A site made of helices and an adjoining loop asks a binder to cover exposed aromatic rings while also satisfying backbone polar groups and nearby acidic side chains. This was the problem posed to a 119-residue nanobody by a DUF4325 domain-containing protein from Sphingobacteriaceae. All structures and binding effects described here came from computation, not measurement.

Target sequence: MDLMISQVIDGNTAIAPSKGESVHEKIKQALIDQETVILDFTGMELMTTAFLNSAIGQLYAEFSTELLRDKLKIKWISQSDAVLLKKVTDTAKIYFANPADFEGNINERING

Starting nanobody: QVQLVESGGGLVQAGGSLRLSCAASGYTFRLLAMGWYRQAPGKERELVAGINARGDNTYYADSVKGRFTISRDNAKNTVYLQMNSLKPEDTAVYYCAAAKYGAGIKRYWGQGTQVTVSS

In silico complex, binder last:
């Protein structure tokens, strides 16, 4: 299943968490239906961590890292947006694996 | 807005047990990581137990390990703290806490419930 972000949010700027939730719901439904999702970044001009946390980061609450690596594919992403996405997904993996952000080993600043 | 309401505190003799409950509302519970803190008079608030959003990973402070158990019931939007073999040193106000993904390090707190363990 190909999902073009610009078509889902009807625009080129991905700032608001609510626009991220629209993308999230389409990805989630496809993954529940056992489909491979190809997320297409063609035409995106501005993306924020708030959008990406909502659209993609929250998937790690419900799906394993292994499933997402196998079933969620990315295409046509700029280098700068790819760096941002990696930061978001690395943070999400840590957050959803750990029992809340309680002892000092939970922060995104976990040295690695 | 995440709202947390604790219950189940009270007075108990040393060696006894209590079960604390924390009902959460105002957000999707499955996305919340949950925990319990406690604060004794004149001391800083300390983390006692935590449970991740999936419910498959838990944390316990060394002082309560083996005696306290955190659990969650996503159908009831509730997290629990079962406290067994209570000691006078466990006397404190116990606070339910939640961490919301995407909100940075912000935490949401309940009002607290008093647990008093008499010798």
């Amino acid at each position: 299943m190909d999902l073009m972000i610009s078509q889902v949010i009807d625009g080129n700027t991905a700032i608001a968490p609510s626009k991220g939730e629209s993308v999230h719901e389409k990805i989630k439904q496809a993954l529940i239906d056992q489909e491979t999702v190809i997320l297409d970044f063609t035409g995106m001009e501005l993306m924020t961590t708030a959008f990406l946390n909502s659209a993609i980061g929250q998937l790690y609450a419900e799906f394993s890292t292994e499933l997402l690596r196998d079933k969620l594919k990315i295409k046509w992403i700029s280098q700068s947006d790819a760096v941002l996405l990696k930061k978001v997904t690395d943070t999400a993996k840590i957050y959803f694996a750990n029992p809340a952000d309680f002892e000092g080993n939970i922060n995104e600043r976990i040295n690695g | 807005q995440v709202q947390l309401v604790e219950s189940g505190g009270g007075l108990v003799q040393a060696g006894g047990s209590l079960r604390l409950s924390c009902a959460a509302s105002g957000y999707t519970f499955r996305l919340l990581a949950m925990g319990w803190y406690r604060q004794a008079p004149g001391k800083e608030r300390e983390l006692v137990a935590g449970i991740n959003a999936r419910g498959d990973n838990t944390y316990y402070a060394d002082s309560v390990k083996g005696r306290f158990t955190i659990s969650r019931d996503n159908a009831k939007n509730t997290v629990y703290l079962q406290m067994n073999s209570l000691k006078p040193e466990d006397t404190a106000v116990y606070y339910c806490a939640a961490a919301k993904y995407g909100a940075g390090i912000k935490r949401y707190w309940g009002q607290g419930t008093q647990v008093t363990v008499s010798s």

Residues are numbered sequentially along each chain, not by an antibody scheme. In the starting model, binder Tyr101 in CDR3 lay among the target's helices, CDR2 hydrogen-bonded to the target backbone, and Arg30 in CDR1 paired with target Glu62. Framework residues Tyr37 and Leu47 covered target Phe102. A script made each mutant from the best design so far, here called the working design.

## Mutant 1

L31I and G50L replaced a leucine that grazed target Gln58, Ala61, Tyr95 and Phe96, and a glycine close to target Pro99. The predicted interaction was weaker than that of the starting design. No reliable pose emerged, so crowding by the larger Leu50 remained only a possibility.

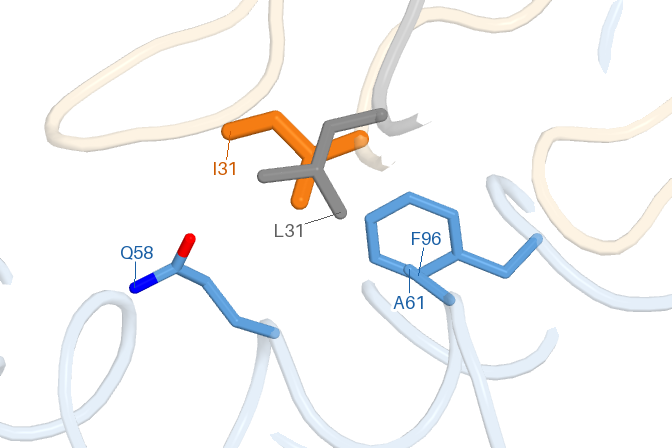
L31I beside target Gln58, Ala61 and Phe96, with the old side chain gray, the new one orange and target residues blue. Each close-up shows one of several predicted models, with close polar atoms joined by dashes; the text follows the consensus of the predictions, so the two can differ.

## Mutant 2

I51Y, R54W and K100H came together. Binder Arg54 had bonded to the backbone of target Tyr60 and touched Ala61; the other two made marginal contacts. The computed result was a loss in binding. The mutant could not be placed with confidence, leaving the cause unresolved.

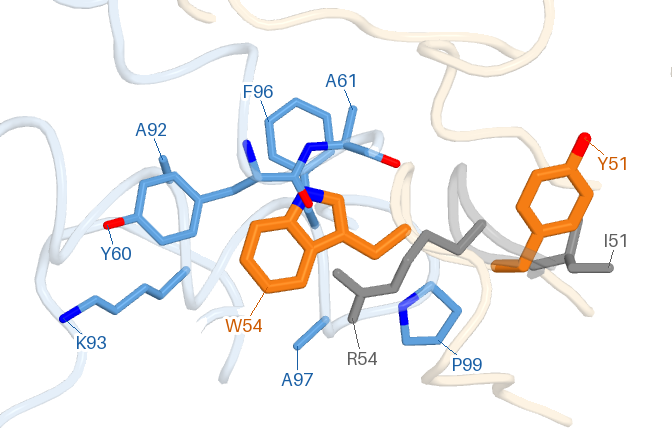
R54W and I51Y, overlaid on the earlier pose, near target Tyr60, Ala61 and Pro99.

## Mutant 3

Y59R replaced a tyrosine resting on target Pro99, and Y101W one that hydrogen-bonded to target Asn53 and lay against Gly57, Gln58, Ala92, Tyr95 and Phe96. The binder was expected to bind far more tightly, and it became the working design.

Binder Trp101 bonded to the backbone of target Asn53 and reached Thr91, while binder Arg59 added a bond to the backbone of target Ala100. The larger indole, which still offers a hydrogen-bond donor, plausibly filled the space between the helices better, although neither replacement was tested alone.

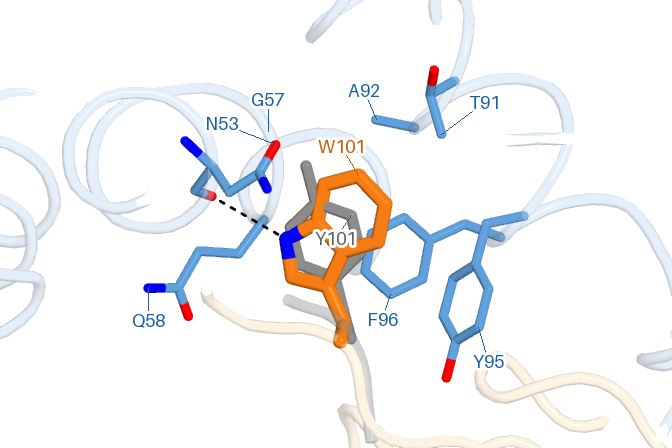
Y101W among target Asn53, Thr91, Tyr95 and Phe96.

## Mutant 4

T28N altered a residue without steady contacts, R59Y removed the arginine on target Pro99 and Ala100, and A99G trimmed an alanine touching target Phe102. With these in place, modelled binding was much weaker. Binder Gly99 kept a backbone bond to target Tyr95 but left Phe102, and hydrogen bonds to target Gln58, Ala97 and Ala100 disappeared. Glycine may have loosened CDR3.

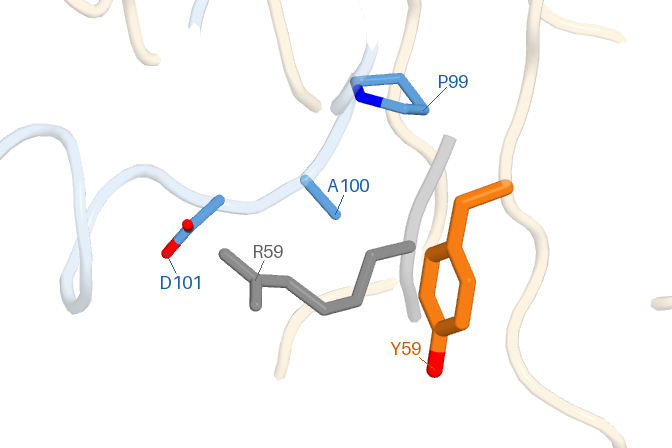
R59Y beside target Pro99, Ala100 and Asp101.

## Mutant 5

N57K replaced an asparagine that bonded to the backbone of target Ala97 and touched Pro99, and K100R a lysine that brushed target Tyr95. The prediction was an impaired binder. Both new side chains made only faint contact, and the lost bond to Ala97 may have mattered in this setting.

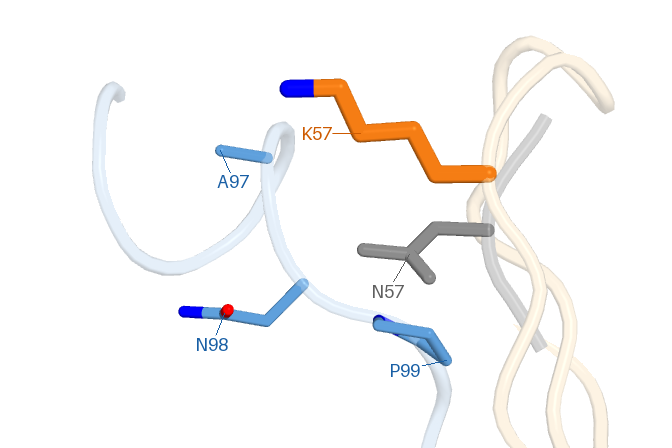
N57K beside target Ala97, Asn98 and Pro99.

## Mutant 6

L32P changed a leucine that scarcely met target Tyr95, and R59Y the arginine on target Pro99 and Ala100. Carrying both, the binder formed a stronger predicted interaction and became the working design.

The pose shifted. Binder Pro32 settled on target Tyr95 and Phe96, Tyr59 covered target Pro99 and Ala100, and Phe29 gained target Glu21, His24 and Ser54, although binder Leu31 lost contacts. Proline restricts the backbone and may have shaped CDR1 favorably, but its effect was not isolated.

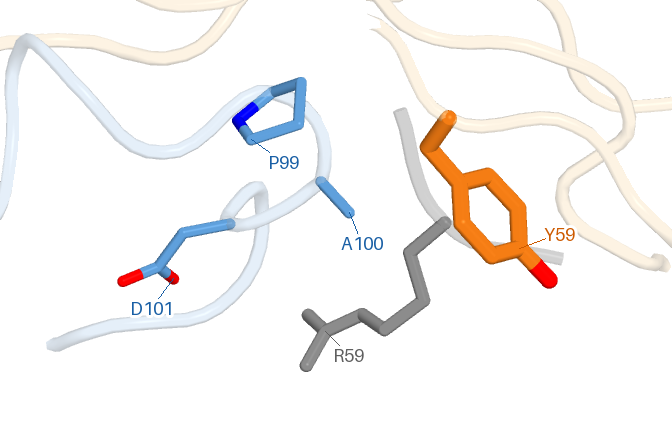
R59Y near target Pro99, Ala100 and Asp101.

## Mutant 7

T28N and I51V altered residues at the fringes of target Glu21 and Pro99, while N57K removed the asparagine bonded to target Ala97. The outcome was a large computed loss in binding. There was no dependable pose, and thus no contacts to explain it.

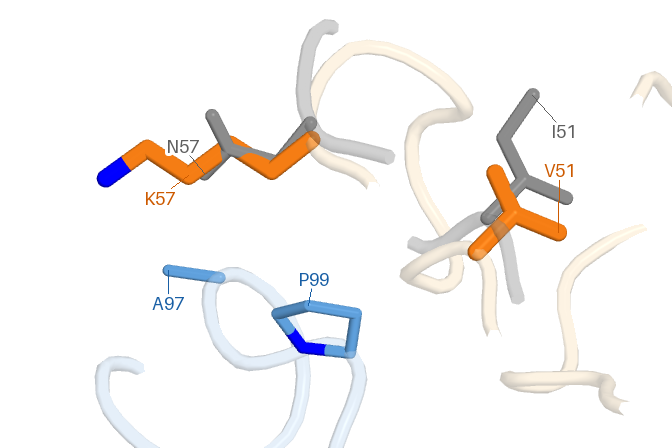
N57K and I51V near target Ala97 and Pro99.

## Mutant 8

R30Y, R54K and G102T were combined. Binder Arg30 had engaged target Gln58, Ala61 and Glu62, Arg54 had met target Tyr60 and Glu62 through Ser64, and Gly102 had skimmed target Ile106 and Asn107. The binder was expected to bind far less tightly. Its placement was uncertain, but tyrosine could not have preserved the salt bridge to Glu62, which was one possible cost.

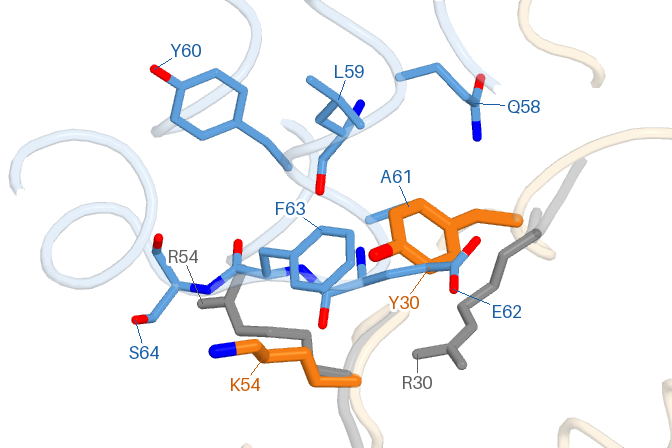
R30Y and R54K, overlaid on the earlier pose, near target Gln58 through Ser64.

## Mutant 9

F29L, A33F and I105S changed a phenylalanine on target Glu21, His24, Ser54 and Gln58, an alanine on target Pro99 and Phe102, and an isoleucine on target Asn105. With these in place, predicted binding was much weaker. No clear pose formed; lost packing and crowding at binder position 33 were both plausible causes.

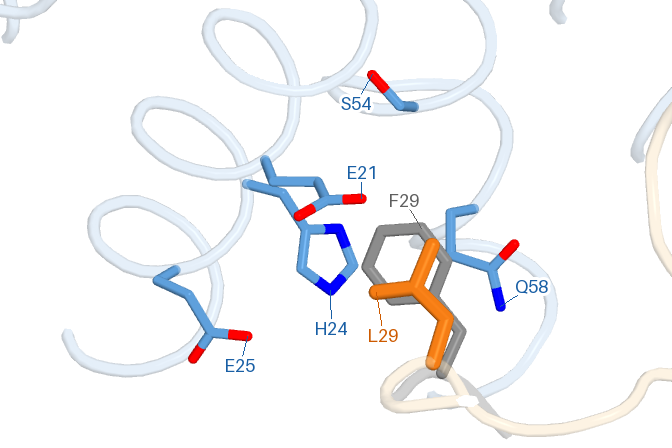
F29L near target Glu21, His24, Ser54 and Gln58.

## Mutant 10

R30P removed the arginine paired with target Glu62, A53G an alanine that touched target Ala61 and shared a backbone bond with Phe96, and G102Y the glycine near target Ile106. The computed verdict was a severely impaired binder. Its pose was unresolved, although proline lacks both the charge and the backbone NH of arginine and probably suited this polar patch poorly.

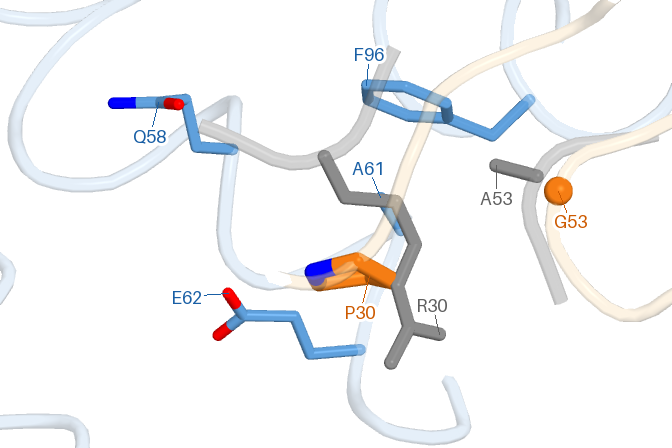
R30P and A53G near target Gln58, Ala61, Glu62 and Phe96.

## Mutant 11

R54I replaced the arginine bonded to the backbone of target Tyr60, and A98R an alanine at the edge of target Phe102. The modelled interaction was far weaker than that of the working design, with no trustworthy pose. Isoleucine's lack of a side-chain donor, or the bulk of the new arginine, may have contributed.

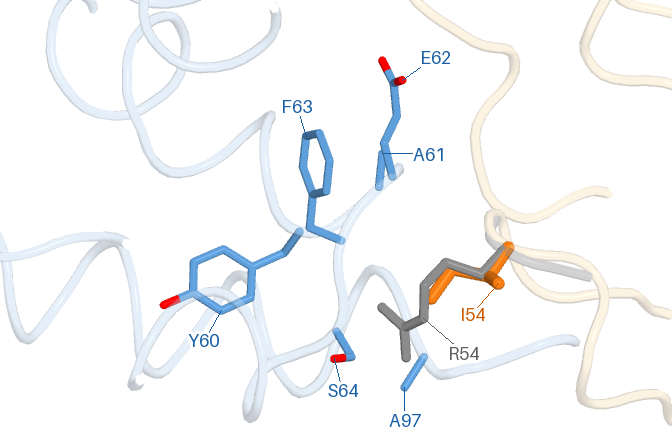
R54I, overlaid on the earlier pose, near target Tyr60, Glu62 and Ser64.

## Mutant 12

F29Y added a hydroxyl to the ring on target Glu21, His24, Ser54 and Gln58, and A103M enlarged a residue grazing target Asn107. The predicted result was a loss in binding. Binder Tyr29 no longer met target Ser54, Met103 found little to touch, and Arg30 lost its salt bridge. The added bulk may have disturbed neighboring contacts.

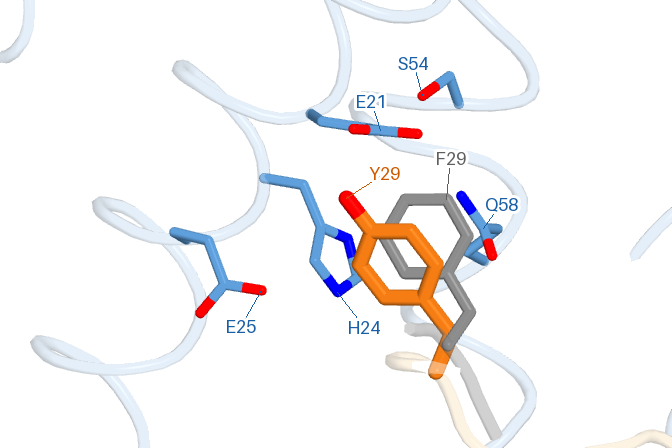
F29Y beside target Glu21, His24, Ser54 and Gln58.

## Mutant 13

R30N and R54W replaced both arginines around target Glu62, and W101Q the tryptophan whose contacts now extended to target Ile106 and Ile110. The binder was expected to bind much less tightly. It could not be positioned reliably, perhaps because two charges and a broad aromatic surface were removed at once.

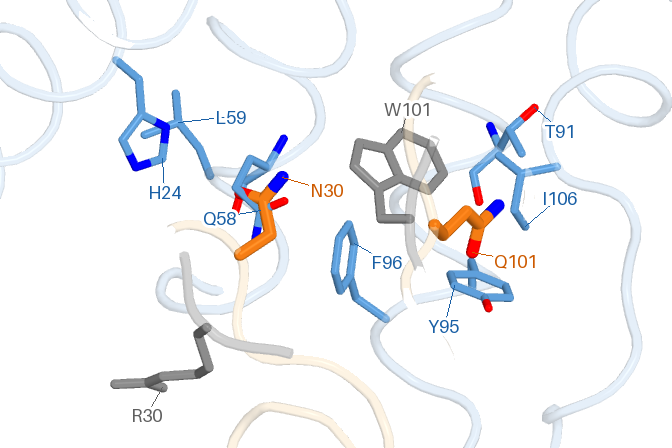
W101Q and R30N, overlaid on the earlier pose, near target Gln58, Tyr95 and Phe96.

## Mutant 14

G50V, W101Y and R107F changed the glycine near target Pro99, the tryptophan between the helices, and an arginine that lay on target Phe102 and bonded to its backbone. With these in place, computed binding was far weaker. No pose was convincing; a smaller ring, a lost donor and crowding could each have contributed.

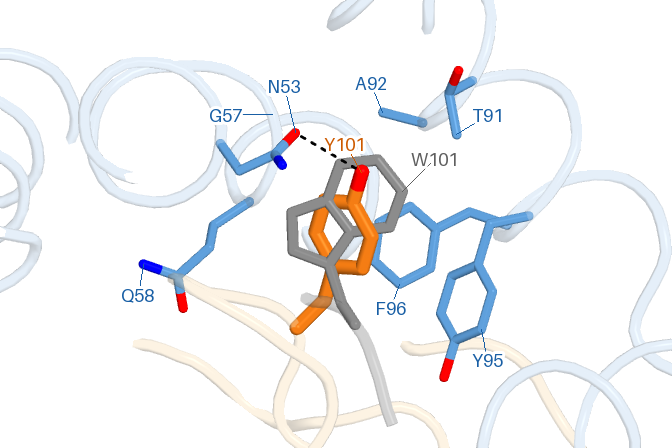
W101Y among target Asn53, Thr91, Tyr95 and Phe96.

## Mutant 15

A53K and G102V enlarged the alanine against target Ala61 and Phe96 and the glycine near target Ile106 and Asn107. The prediction was a greatly impaired binder. The pose was undetermined, and one or both positions may have had little room to spare.

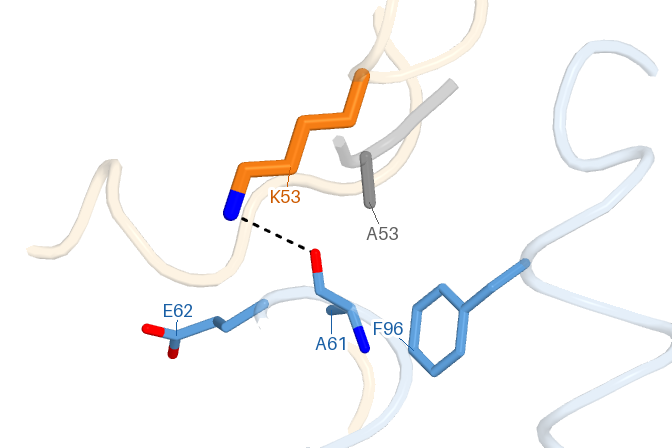
A53K beside target Ala61, Glu62 and Phe96.

## Mutant 16

I51V, N57K and K100R replaced the isoleucine near target Pro99, the asparagine bonded to target Ala97, and a lysine whose backbone bonded to target Tyr95. Carrying all three, the binder formed a stronger predicted interaction and became the working design.

Binder Lys57 stayed on target Pro99 without the Ala97 bond, while Val51 and Arg100 kept their predecessors' contacts. These contacts did not explain the gain. Each replacement had appeared in unfavorable mutants 5 or 7, suggesting that its effect depended on the surrounding sequence.

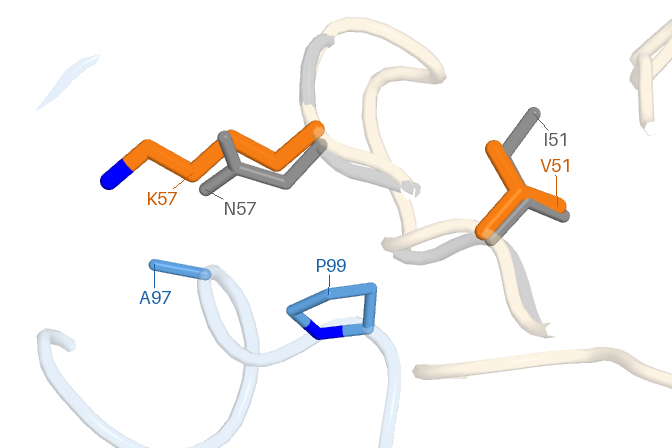
N57K and I51V beside target Ala97 and Pro99.

## Mutant 17

W101Y replaced the tryptophan between the helices, and R107E an arginine that held target Phe102 and now paired with Glu103. The result was a large predicted loss in binding. Binder Tyr101 missed target Thr91, Ala92 and Ile106, while Glu107 lost the hydrogen bond and salt bridge. Reduced burial and repulsion from target Glu103 were both likely reasons.

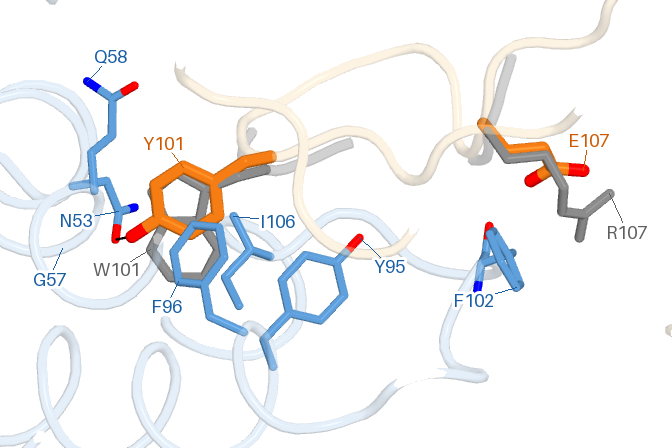
W101Y and R107E near target Asn53, Tyr95, Phe102 and Ile106.

## Mutant 18

F29Y altered the ring on target Glu21, His24, Ser54 and Gln58, and P32R the proline on target Tyr95 and Phe96. The binder was expected to bind far less tightly. New hydrogen bonds reached target His24, Gln58 and Asp101, but binder Arg30 lost its bonds to target Gln58 and Ala61. The added polar contacts apparently could not offset a poorer CDR1 fit.

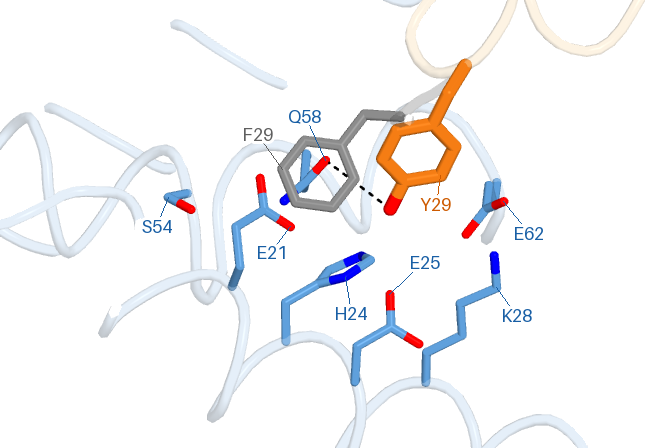
F29Y near target His24, Ser54 and Gln58.

## Mutant 19

Y27F, F29M and R30K changed a tyrosine skimming target Gln58, the phenylalanine beside target His24, and the arginine paired with target Glu62. With these in place, modelled binding was much weaker. The pose moved: binder Phe27 and Met29 had no steady contacts, Lys30 hardly reached target Glu62, and Pro32 left target Tyr95 and Phe96. Conserving charge and hydrophobicity seemed insufficient to hold CDR1 in place.

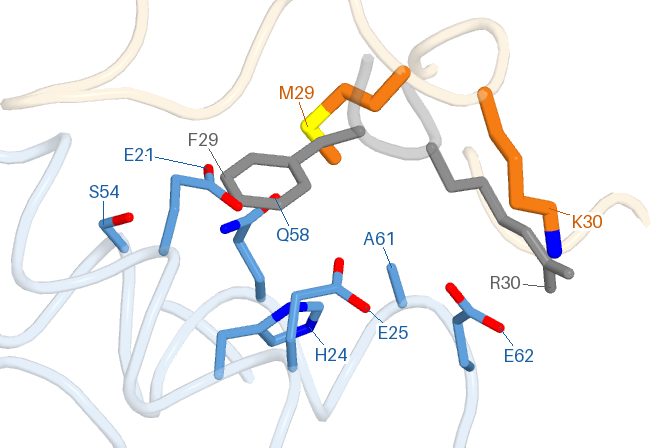
R30K and F29M near target His24, Gln58 and Glu62.

## What the predictions favored

The best design overall was mutant 16, which differed from the start by L32P, I51V, N57K, K100R and Y101W. It was predicted to bind far more strongly than the starting nanobody, through a confidently modelled interface.

Final sequence: QVQLVESGGGLVQAGGSLRLSCAASGYTFRLPAMGWYRQAPGKERELVAGVNARGDKTYYADSVKGRFTISRDNAKNTVYLQMNSLKPEDTAVYYCAAARWGAGIKRYWGQGTQVTVSS

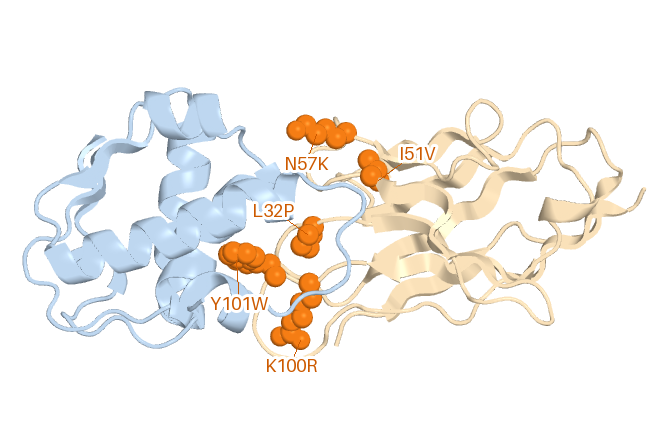
The final complex, with the target pale blue, the binder pale orange and side chains that differ from the start as orange spheres.

The predictions favored a large aromatic donor, tryptophan, at binder position 101, spanning the target from Asn53 to Tyr95, Phe96 and Ile106. In CDR1 they favored phenylalanine at 29 against target His24 and Ser54, arginine at 30 beside target Glu62, and proline at 32 on target Tyr95 and Phe96. Binder arginines at 54 and 107 complemented target Glu62 and Glu103, while binder Tyr37, Leu47 and Tyr59 covered the target loop at Pro99, Ala100 and Phe102. Preferences at binder positions 51, 57 and 100 appeared to depend on context.

The predictions disfavored mutants that enlarged the binder's small residues at 33, 50, 53, 98 or 102, replaced Phe29 or the arginines at 30, 54 and 107, or shrank Trp101. Because replacements always came in groups, these individual preferences remained inferences. Together they pointed to aromatic packing between the helices, arginines at the acidic edges and small side chains beside them.